Two-helix minibinder against a plasmid stabilization protein: a walk through the variants

The target is a plasmid stabilization protein from Pseudomonadota, and the stretch used here may be one domain of it.

Target sequence: MRLVQWSNDALDDLEKQIVHIAMDNATAARQVAKRIRETGDALKEFATGRPGRVSGTYEKSVNRLPYIIVYALNDGDTVLTILRVVHTARNWPEDDWPER

The binder is an 80-residue minibinder: two helices joined by a long polar loop.

Starting design: DEEEELERLKRRAFKILEKLKELIKKIISNNDNDHHSNNDDHHDDDDDIDELIEVIIEMLEIFLDQMEQQYKKYIKEEEE

Modelled complex:
Amino acid sequence: MRLVQWSNDALDDLEKQIVHIAMDNATAARQVAKRIRETGDALKEFATGRPGRVSGTYEKSVNRLPYIIVYALNDGDTVLTILRVVHTARNWPEDDWPER
Amino acid sequence: DEEEELERLKRRAFKILEKLKELIKKIISNNDNDHHSNNDDHHDDDDDIDELIEVIIEMLEIFLDQMEQQYKKYIKEEEE
């Protein structure tokens, strides 16, 4: 199994999106938060994402939700760093992506 | 630097907890004012509170795991 860590940008993305949903729909907020956590945890065993839009990144879709986890593999694939949590229906902040 | 990162993680976790606490307070305040089971309210406010508690748990799992990793880095740096 590999170590999964969350970047500060990914934590900020998560906070912003989950609190936003919770303001209007507690059930949806729980469902989204749980699904994102589970998807991130599953990457410990299998990094099943596709090559991402940003060179050097991968993207894992959160099943049945409009969210993508963007991550990178480091240290000979022993560390997986979640870089961003992106809502697929919103603008992709191309200028805000960390460089590899 | 590792100490600064750990403090940043703590502030993020606290900020999220405060926002979720305010949402729960809002639900509880409405429930106290309308504890008489407002006849048009088929949505159970207790269910909303339960859902928000679960959100807190899910978010805390992520943040606590990340804080643990950052704490290990901090201890490692101090030993050097």

Everything said below about structure or binding comes from computation; nobody has measured it.

In the starting model, both binder helices lie against a target surface built mainly from helices, with a strand at one edge. Binder helix 1 faces an acidic patch. Its R12 forms a salt bridge with target D12 and a hydrogen bond to the backbone of target N8, while K15 and K19 both pair with target E15. Further along, L23 rests against target A22 and M23. Binder helix 2 runs past a more basic stretch, where E51 pairs with target R30 and E58 with target R37. Between these charges sits a greasy strip: L52 on target A26, V55 on A29 and R30, M59 on L14 and I18, I62 on W6 and L14, and F63 on L11. Near the end of the helix, Q66 makes a hydrogen bond to the backbone of target W6, and K73 makes one to target Q5. The starting design is the first lead, and each variant is compared with the lead of the moment.

1. The first variant carries the mutation K19Y, in binder helix 1. K19 forms a salt bridge with target E15 and lies against target V19. The change is predicted to impair binding, so the starting design remains the lead. The model does not place Y19 with confidence. A likely reason is that tyrosine has no positive charge to offer E15.

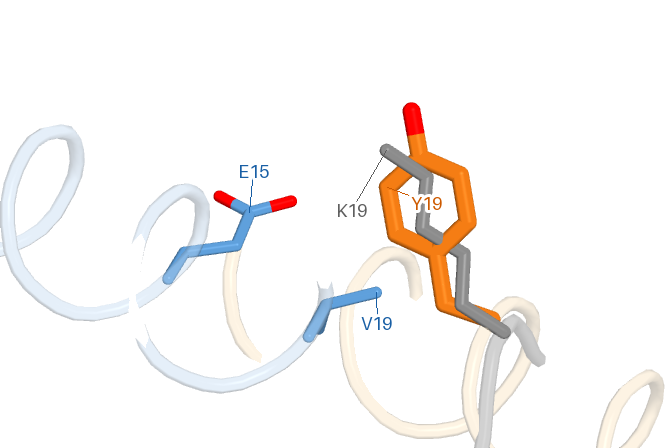
Close-up of K19Y, with the old side chain in gray, the new one in orange and target residues E15 and V19 in blue. In every panel, a dashed line is a polar contact in that particular model; the discussion ignores those that don't recur across predictions.

2. Next comes E51D, in binder helix 2. E51 touches target A26, T27 and R30, and forms a salt bridge with R30. The variant comes out ahead in the prediction and becomes the current lead. D51 keeps all of those contacts, including the salt bridge, and adds a hydrogen bond to T27. The shorter acid probably suits this spot because it can serve both the basic and the polar neighbor.

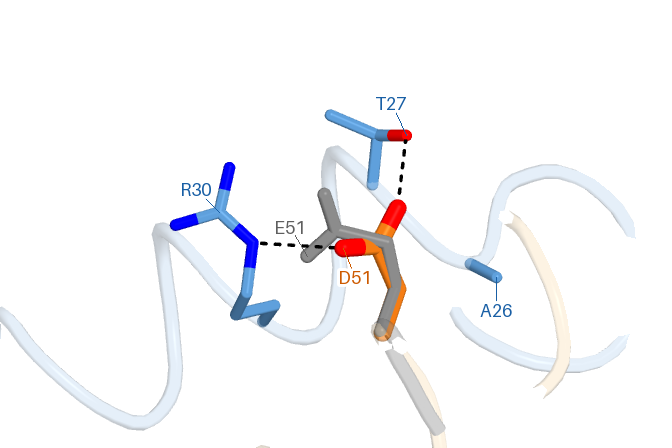
Close-up of E51D with target residues A26, T27 and R30.

3. The mutation I16L swaps one aliphatic side chain for another of the same size in binder helix 1. I16 rests against target E15. The predicted effect is positive, and the variant is the new lead. L16 still meets E15, and elsewhere binder Q66 picks up a hydrogen bond to the backbone of target V4. The direct contact is unchanged, so it does not explain the gain; a slightly better fit of the differently branched side chain is only a guess.

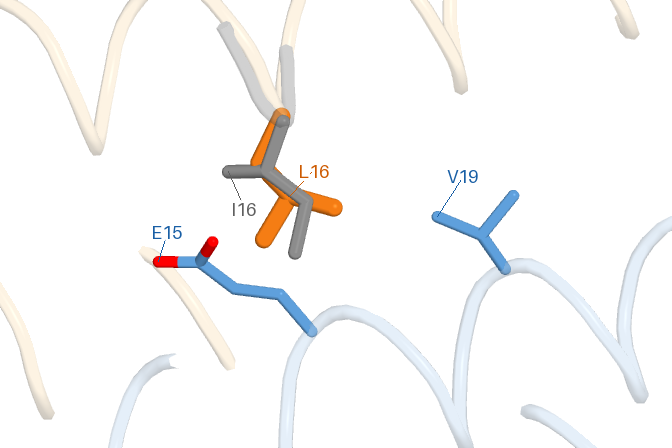
Close-up of I16L with target residues E15 and V19.

4. In M59L, the change falls in the greasy strip of binder helix 2. M59 reaches target L14, I18 and A33. The variant is a poorer predicted binder than the current lead, which stays in place. L59 holds on to L14 and I18 but no longer touches A33, although binder R12 gains a contact with target D12. Leucine is shorter than methionine, which may be why it covers less of this surface.

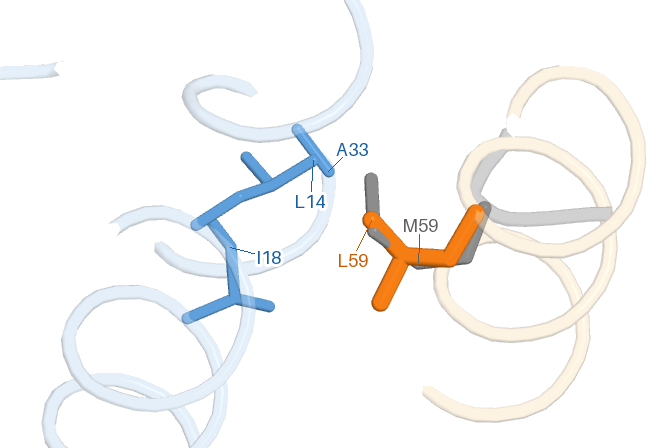
Close-up of M59L with target residues L14, I18 and A33.

5. R12I replaces a charged residue of binder helix 1 with an aliphatic one. R12 lies against target L11 and E15 and forms salt bridges with both D12 and E15. The mutation is computed to be strongly unfavorable, and the lead does not change. I12 has no reliably predicted position. The likely cause is the loss of positive charge opposite two target acids.

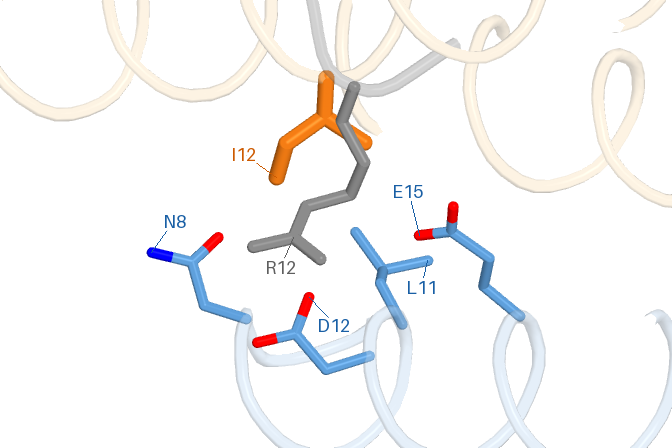
Close-up of R12I with target residues N8, L11, D12 and E15.

6. Two mutations arrive together: K15R in binder helix 1 and E80Q at the very end of the chain. In the lead of this stage, neither K15 nor E80 has a lasting contact with the target. The pair is predicted to improve binding and is carried forward as the current lead. R15 now forms a salt bridge with target E15, whereas Q80 still touches nothing consistently. Arginine's charge suits that acid, but no variant separates the two changes, so the credit cannot be assigned.

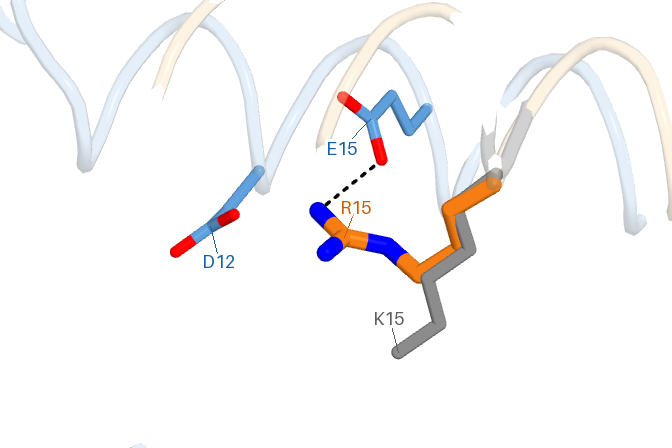
Close-up of K15R with target residues D12 and E15.

7. L23V trims a side chain in binder helix 1. L23 sits against target A22 and M23. In the prediction the variant is level with the current lead, which is kept. V23 touches only M23, while binder L52 takes up contact with A22 and binder E61 forms a salt bridge with target R37. Those gains may offset what the smaller side chain gives up.

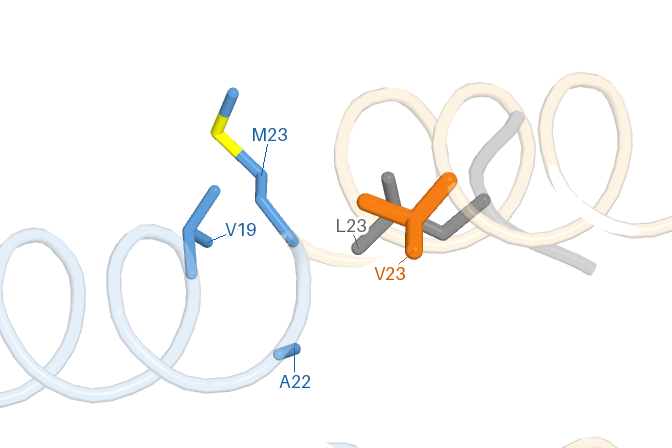
Close-up of L23V with target residues V19, A22 and M23.

8. F63P puts a proline into binder helix 2. F63 rests on target L11. The predicted effect is negative, and by a wide margin, so the lead stands. P63 still meets L11, and M59 and I62 gain some contacts, but Q66 loses its hydrogen bond to the backbone of target V4, and Q69 loses its contacts with L3 and the V4 backbone. Proline disfavors a regular helix, which would fit the losses further along.

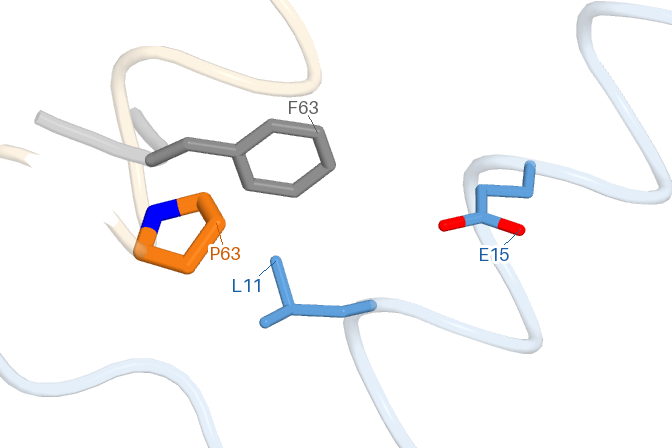
Close-up of F63P with target residues L11 and E15.

9. This variant combines E54Q and M59L, both in binder helix 2. E54 lies against target R30, and M59 against target L14. Together the mutations come out behind in the prediction, and the current lead is retained. Q54 still touches R30, L59 touches L14 and I18, and binder L16 loses its contact with target E15. Q54 also gives up a negative charge beside R30, which could matter, but the pair does not show how much each change contributes.

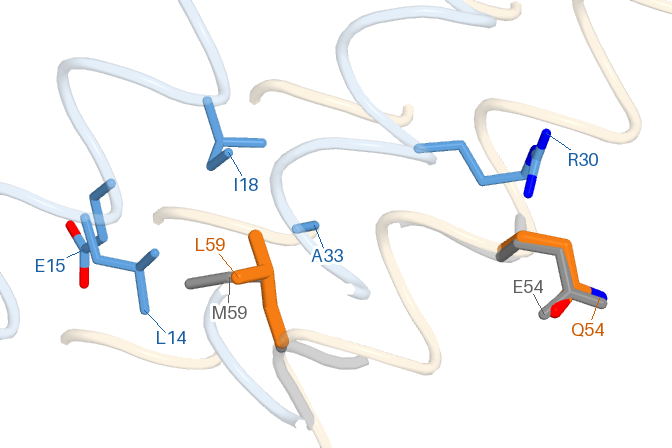
Close-up of M59L and E54Q with target residues L14, E15, I18, R30 and A33.

10. D65E lengthens an acidic side chain near the end of binder helix 2. D65 has only marginal contact with target V4 and K44. The mutation is computed to be neutral, and the lead is unchanged. E65 forms a salt bridge with K44, but it also comes near target D41, another negative charge, and Q66 loses its hydrogen bond to the V4 backbone. The attraction and the repulsion may roughly cancel.

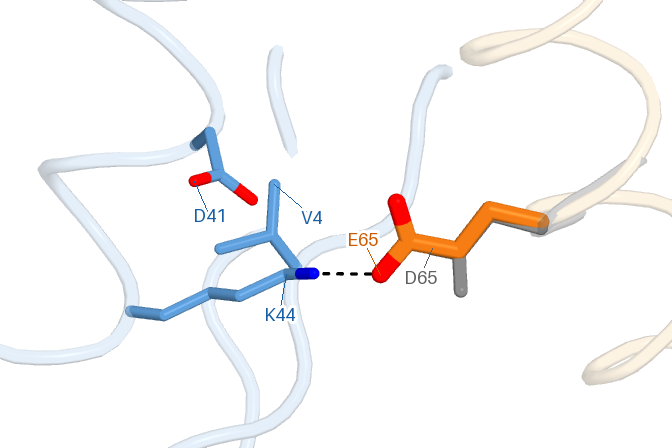
Close-up of D65E with target residues V4, D41 and K44.

11. K76A removes a long charged side chain close to the end of binder helix 2. K76 has no consistent contact with the target. The variant is predicted to bind about as well as the current lead, which stays. A76 makes no lasting contact either, so there is little at the interface for the change to disturb.

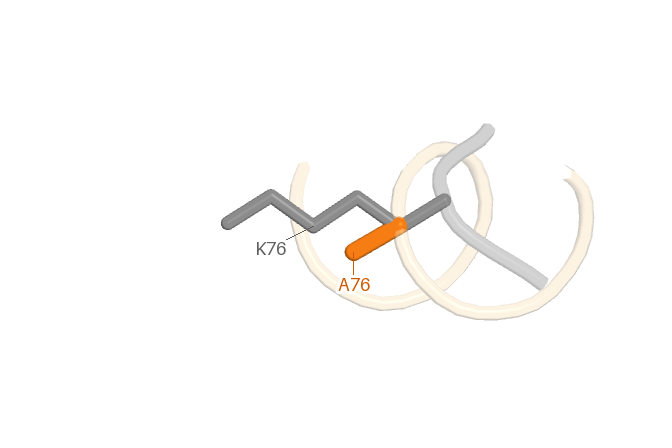
Close-up of K76A, where no target residue is close enough to be drawn.

12. R12Y and L20Y are made together in binder helix 1. R12 touches target L11 and forms salt bridges with D12 and E15; L20 only grazes target A22. The double variant is a much poorer predicted binder, and the lead holds. Neither tyrosine is placed with confidence. Losing the charge at position 12 is a plausible cause, in keeping with R12I, but the share due to L20Y is unknown.

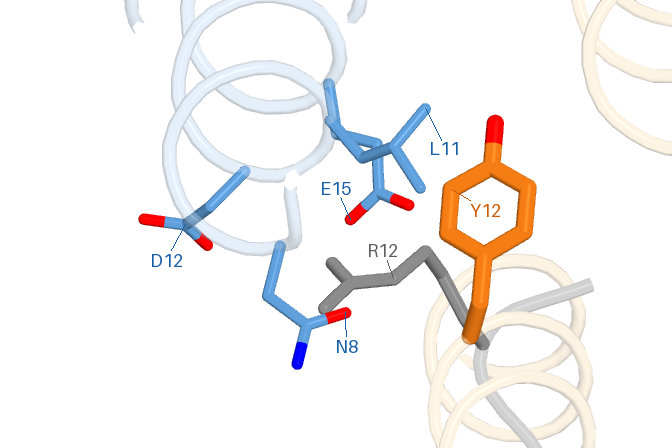
Close-up of R12Y with target residues N8, L11, D12 and E15.

13. E58F exchanges an acid for an aromatic residue in binder helix 2. E58 lies against target A33, K34 and R37, with a salt bridge to R37. The mutation is predicted to impair binding, and the current lead remains. F58 still covers A33 and K34, and binder E61 takes over a salt bridge with R37. A bulky, uncharged ring is probably a poor match for such basic surroundings.

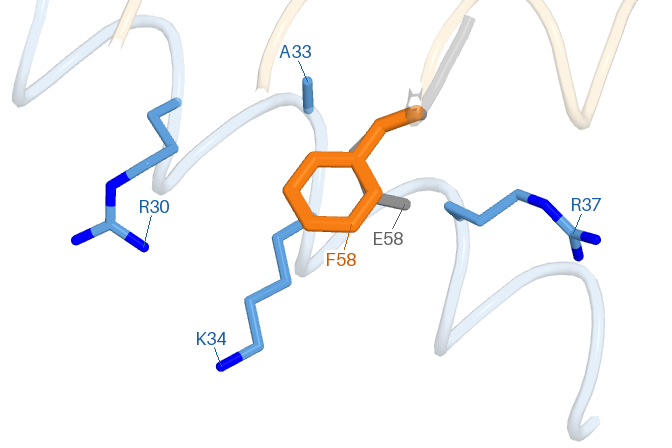
Close-up of E58F with target residues R30, A33, K34 and R37.

14. E58P places a proline at the same position, where E58 makes the contacts just described. The variant falls far behind in the prediction, and the lead is not replaced. P58 has no dependable position in the model. The likely reason is that proline disturbs the helix here.

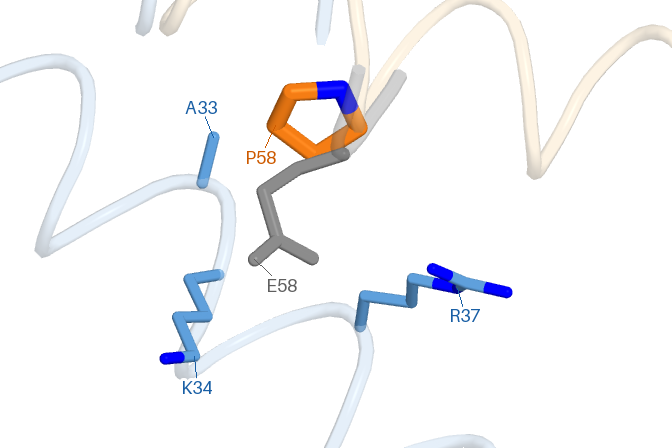
Close-up of E58P with target residues A33, K34 and R37.

15. E3K, near the start of binder helix 1, is paired with D46R, at the start of binder helix 2. Neither E3 nor D46 has a consistent contact with the target. The combination is a better predicted binder and becomes the current lead. K3 and R46 make no lasting contact either, so the interface does not explain the gain, and the two changes cannot be told apart.

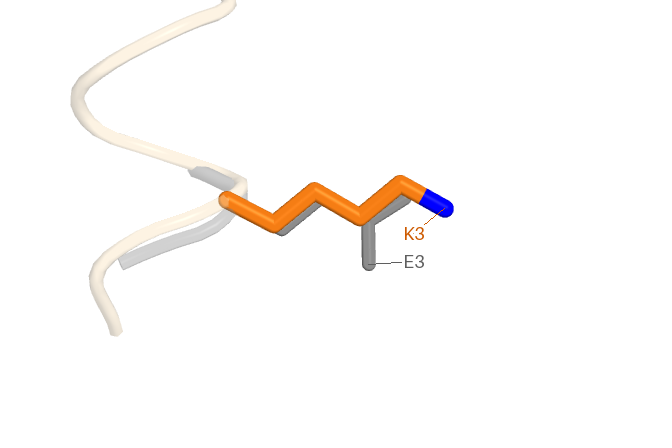
Close-up of E3K, where no target residue is close enough to be drawn.

16. E58S and E61T remove two acids from binder helix 2. E58 touches target A33, K34 and R37 and pairs with R37, which E61 also touches. The predicted effect is close to nil, and the lead is kept. S58 reaches only A33, and T61 still meets R37, while binder E5 gains a hydrogen bond to target N8. Small polar side chains seem to be tolerated here, perhaps because they neither crowd the surface nor add a greasy patch.

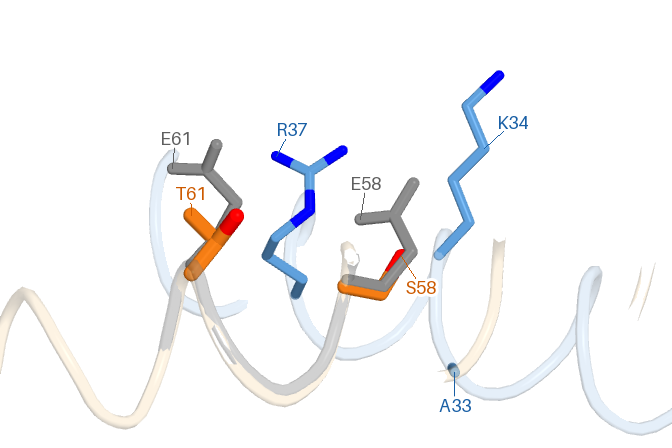
Close-up of E58S and E61T with target residues A33, K34 and R37.

17. L52F enlarges a side chain in the middle of the binder helix 2 interface. L52 rests on target A26. The mutation is computed to be highly unfavorable, and the lead stays as it was. F52 touches both A22 and A26, and D51 and M59 gain contacts, but L16 loses its contact with target E15. The larger ring may be too big for this closely packed spot.

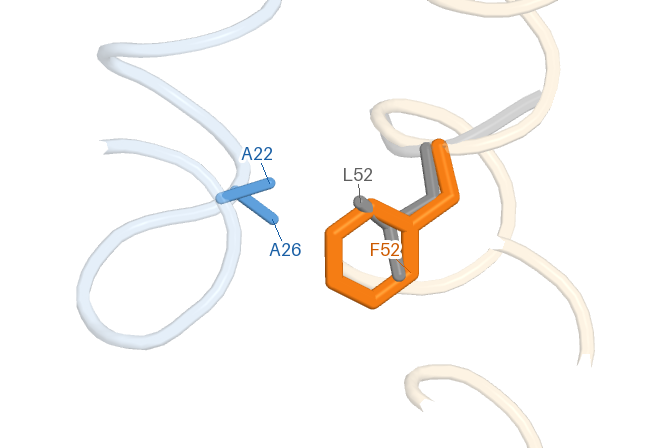
Close-up of L52F with target residues A22 and A26.

The overall best is therefore the variant with E3K and D46R, which also carries E51D, I16L, K15R and E80Q. It is predicted to bind far better than the starting design, and its interface is modelled with confidence.

Final design: DEKEELERLKRRAFRLLEKLKELIKKIISNNDNDHHSNNDDHHDDRDDIDDLIEVIIEMLEIFLDQMEQQYKKYIKEEEQ

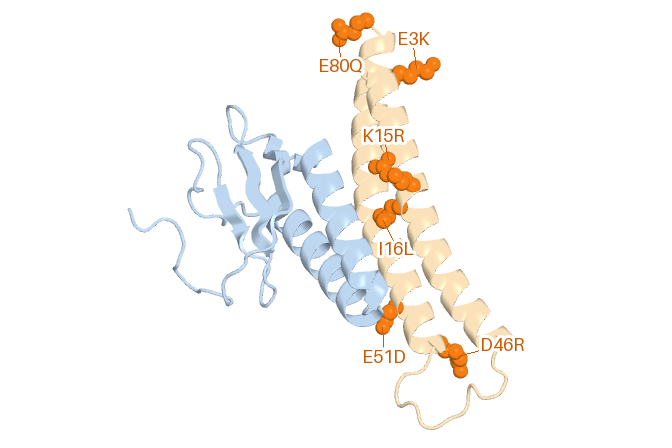
The whole final complex, with the target in pale blue, the binder in pale orange and the side chains that differ from the start as orange spheres.

What does this target want from a binder? The predictions favor positive charge on helix 1, facing target D12 and E15. R12 is the clearest case, since both variants without it fall far behind, though one also changed L20. K19 is better kept than turned into tyrosine. Arginine at 15 fits the same pattern, with its credit shared with E80Q. Leucine is favored at 16, while 23 accepts either leucine or valine.

On helix 2, the predictions favor a short acid at 51, beside T27 and R30. Position 52 needs a side chain no bulkier than leucine against A22 and A26, and 59 favors methionine over leucine. At 58, glutamate pairs with R37, yet serine alongside E61T does about as well, so that salt bridge looks replaceable. Q66 and Q69 reach the backbone of the target's edge strand in the final model, but neither was varied.

The things to avoid are proline at 58 or 63, a phenylalanine at 52 or 58, and the loss of positive charge at 12. Changes away from the interface can still shift the prediction, as E3K with D46R shows, for reasons the contacts do not reveal.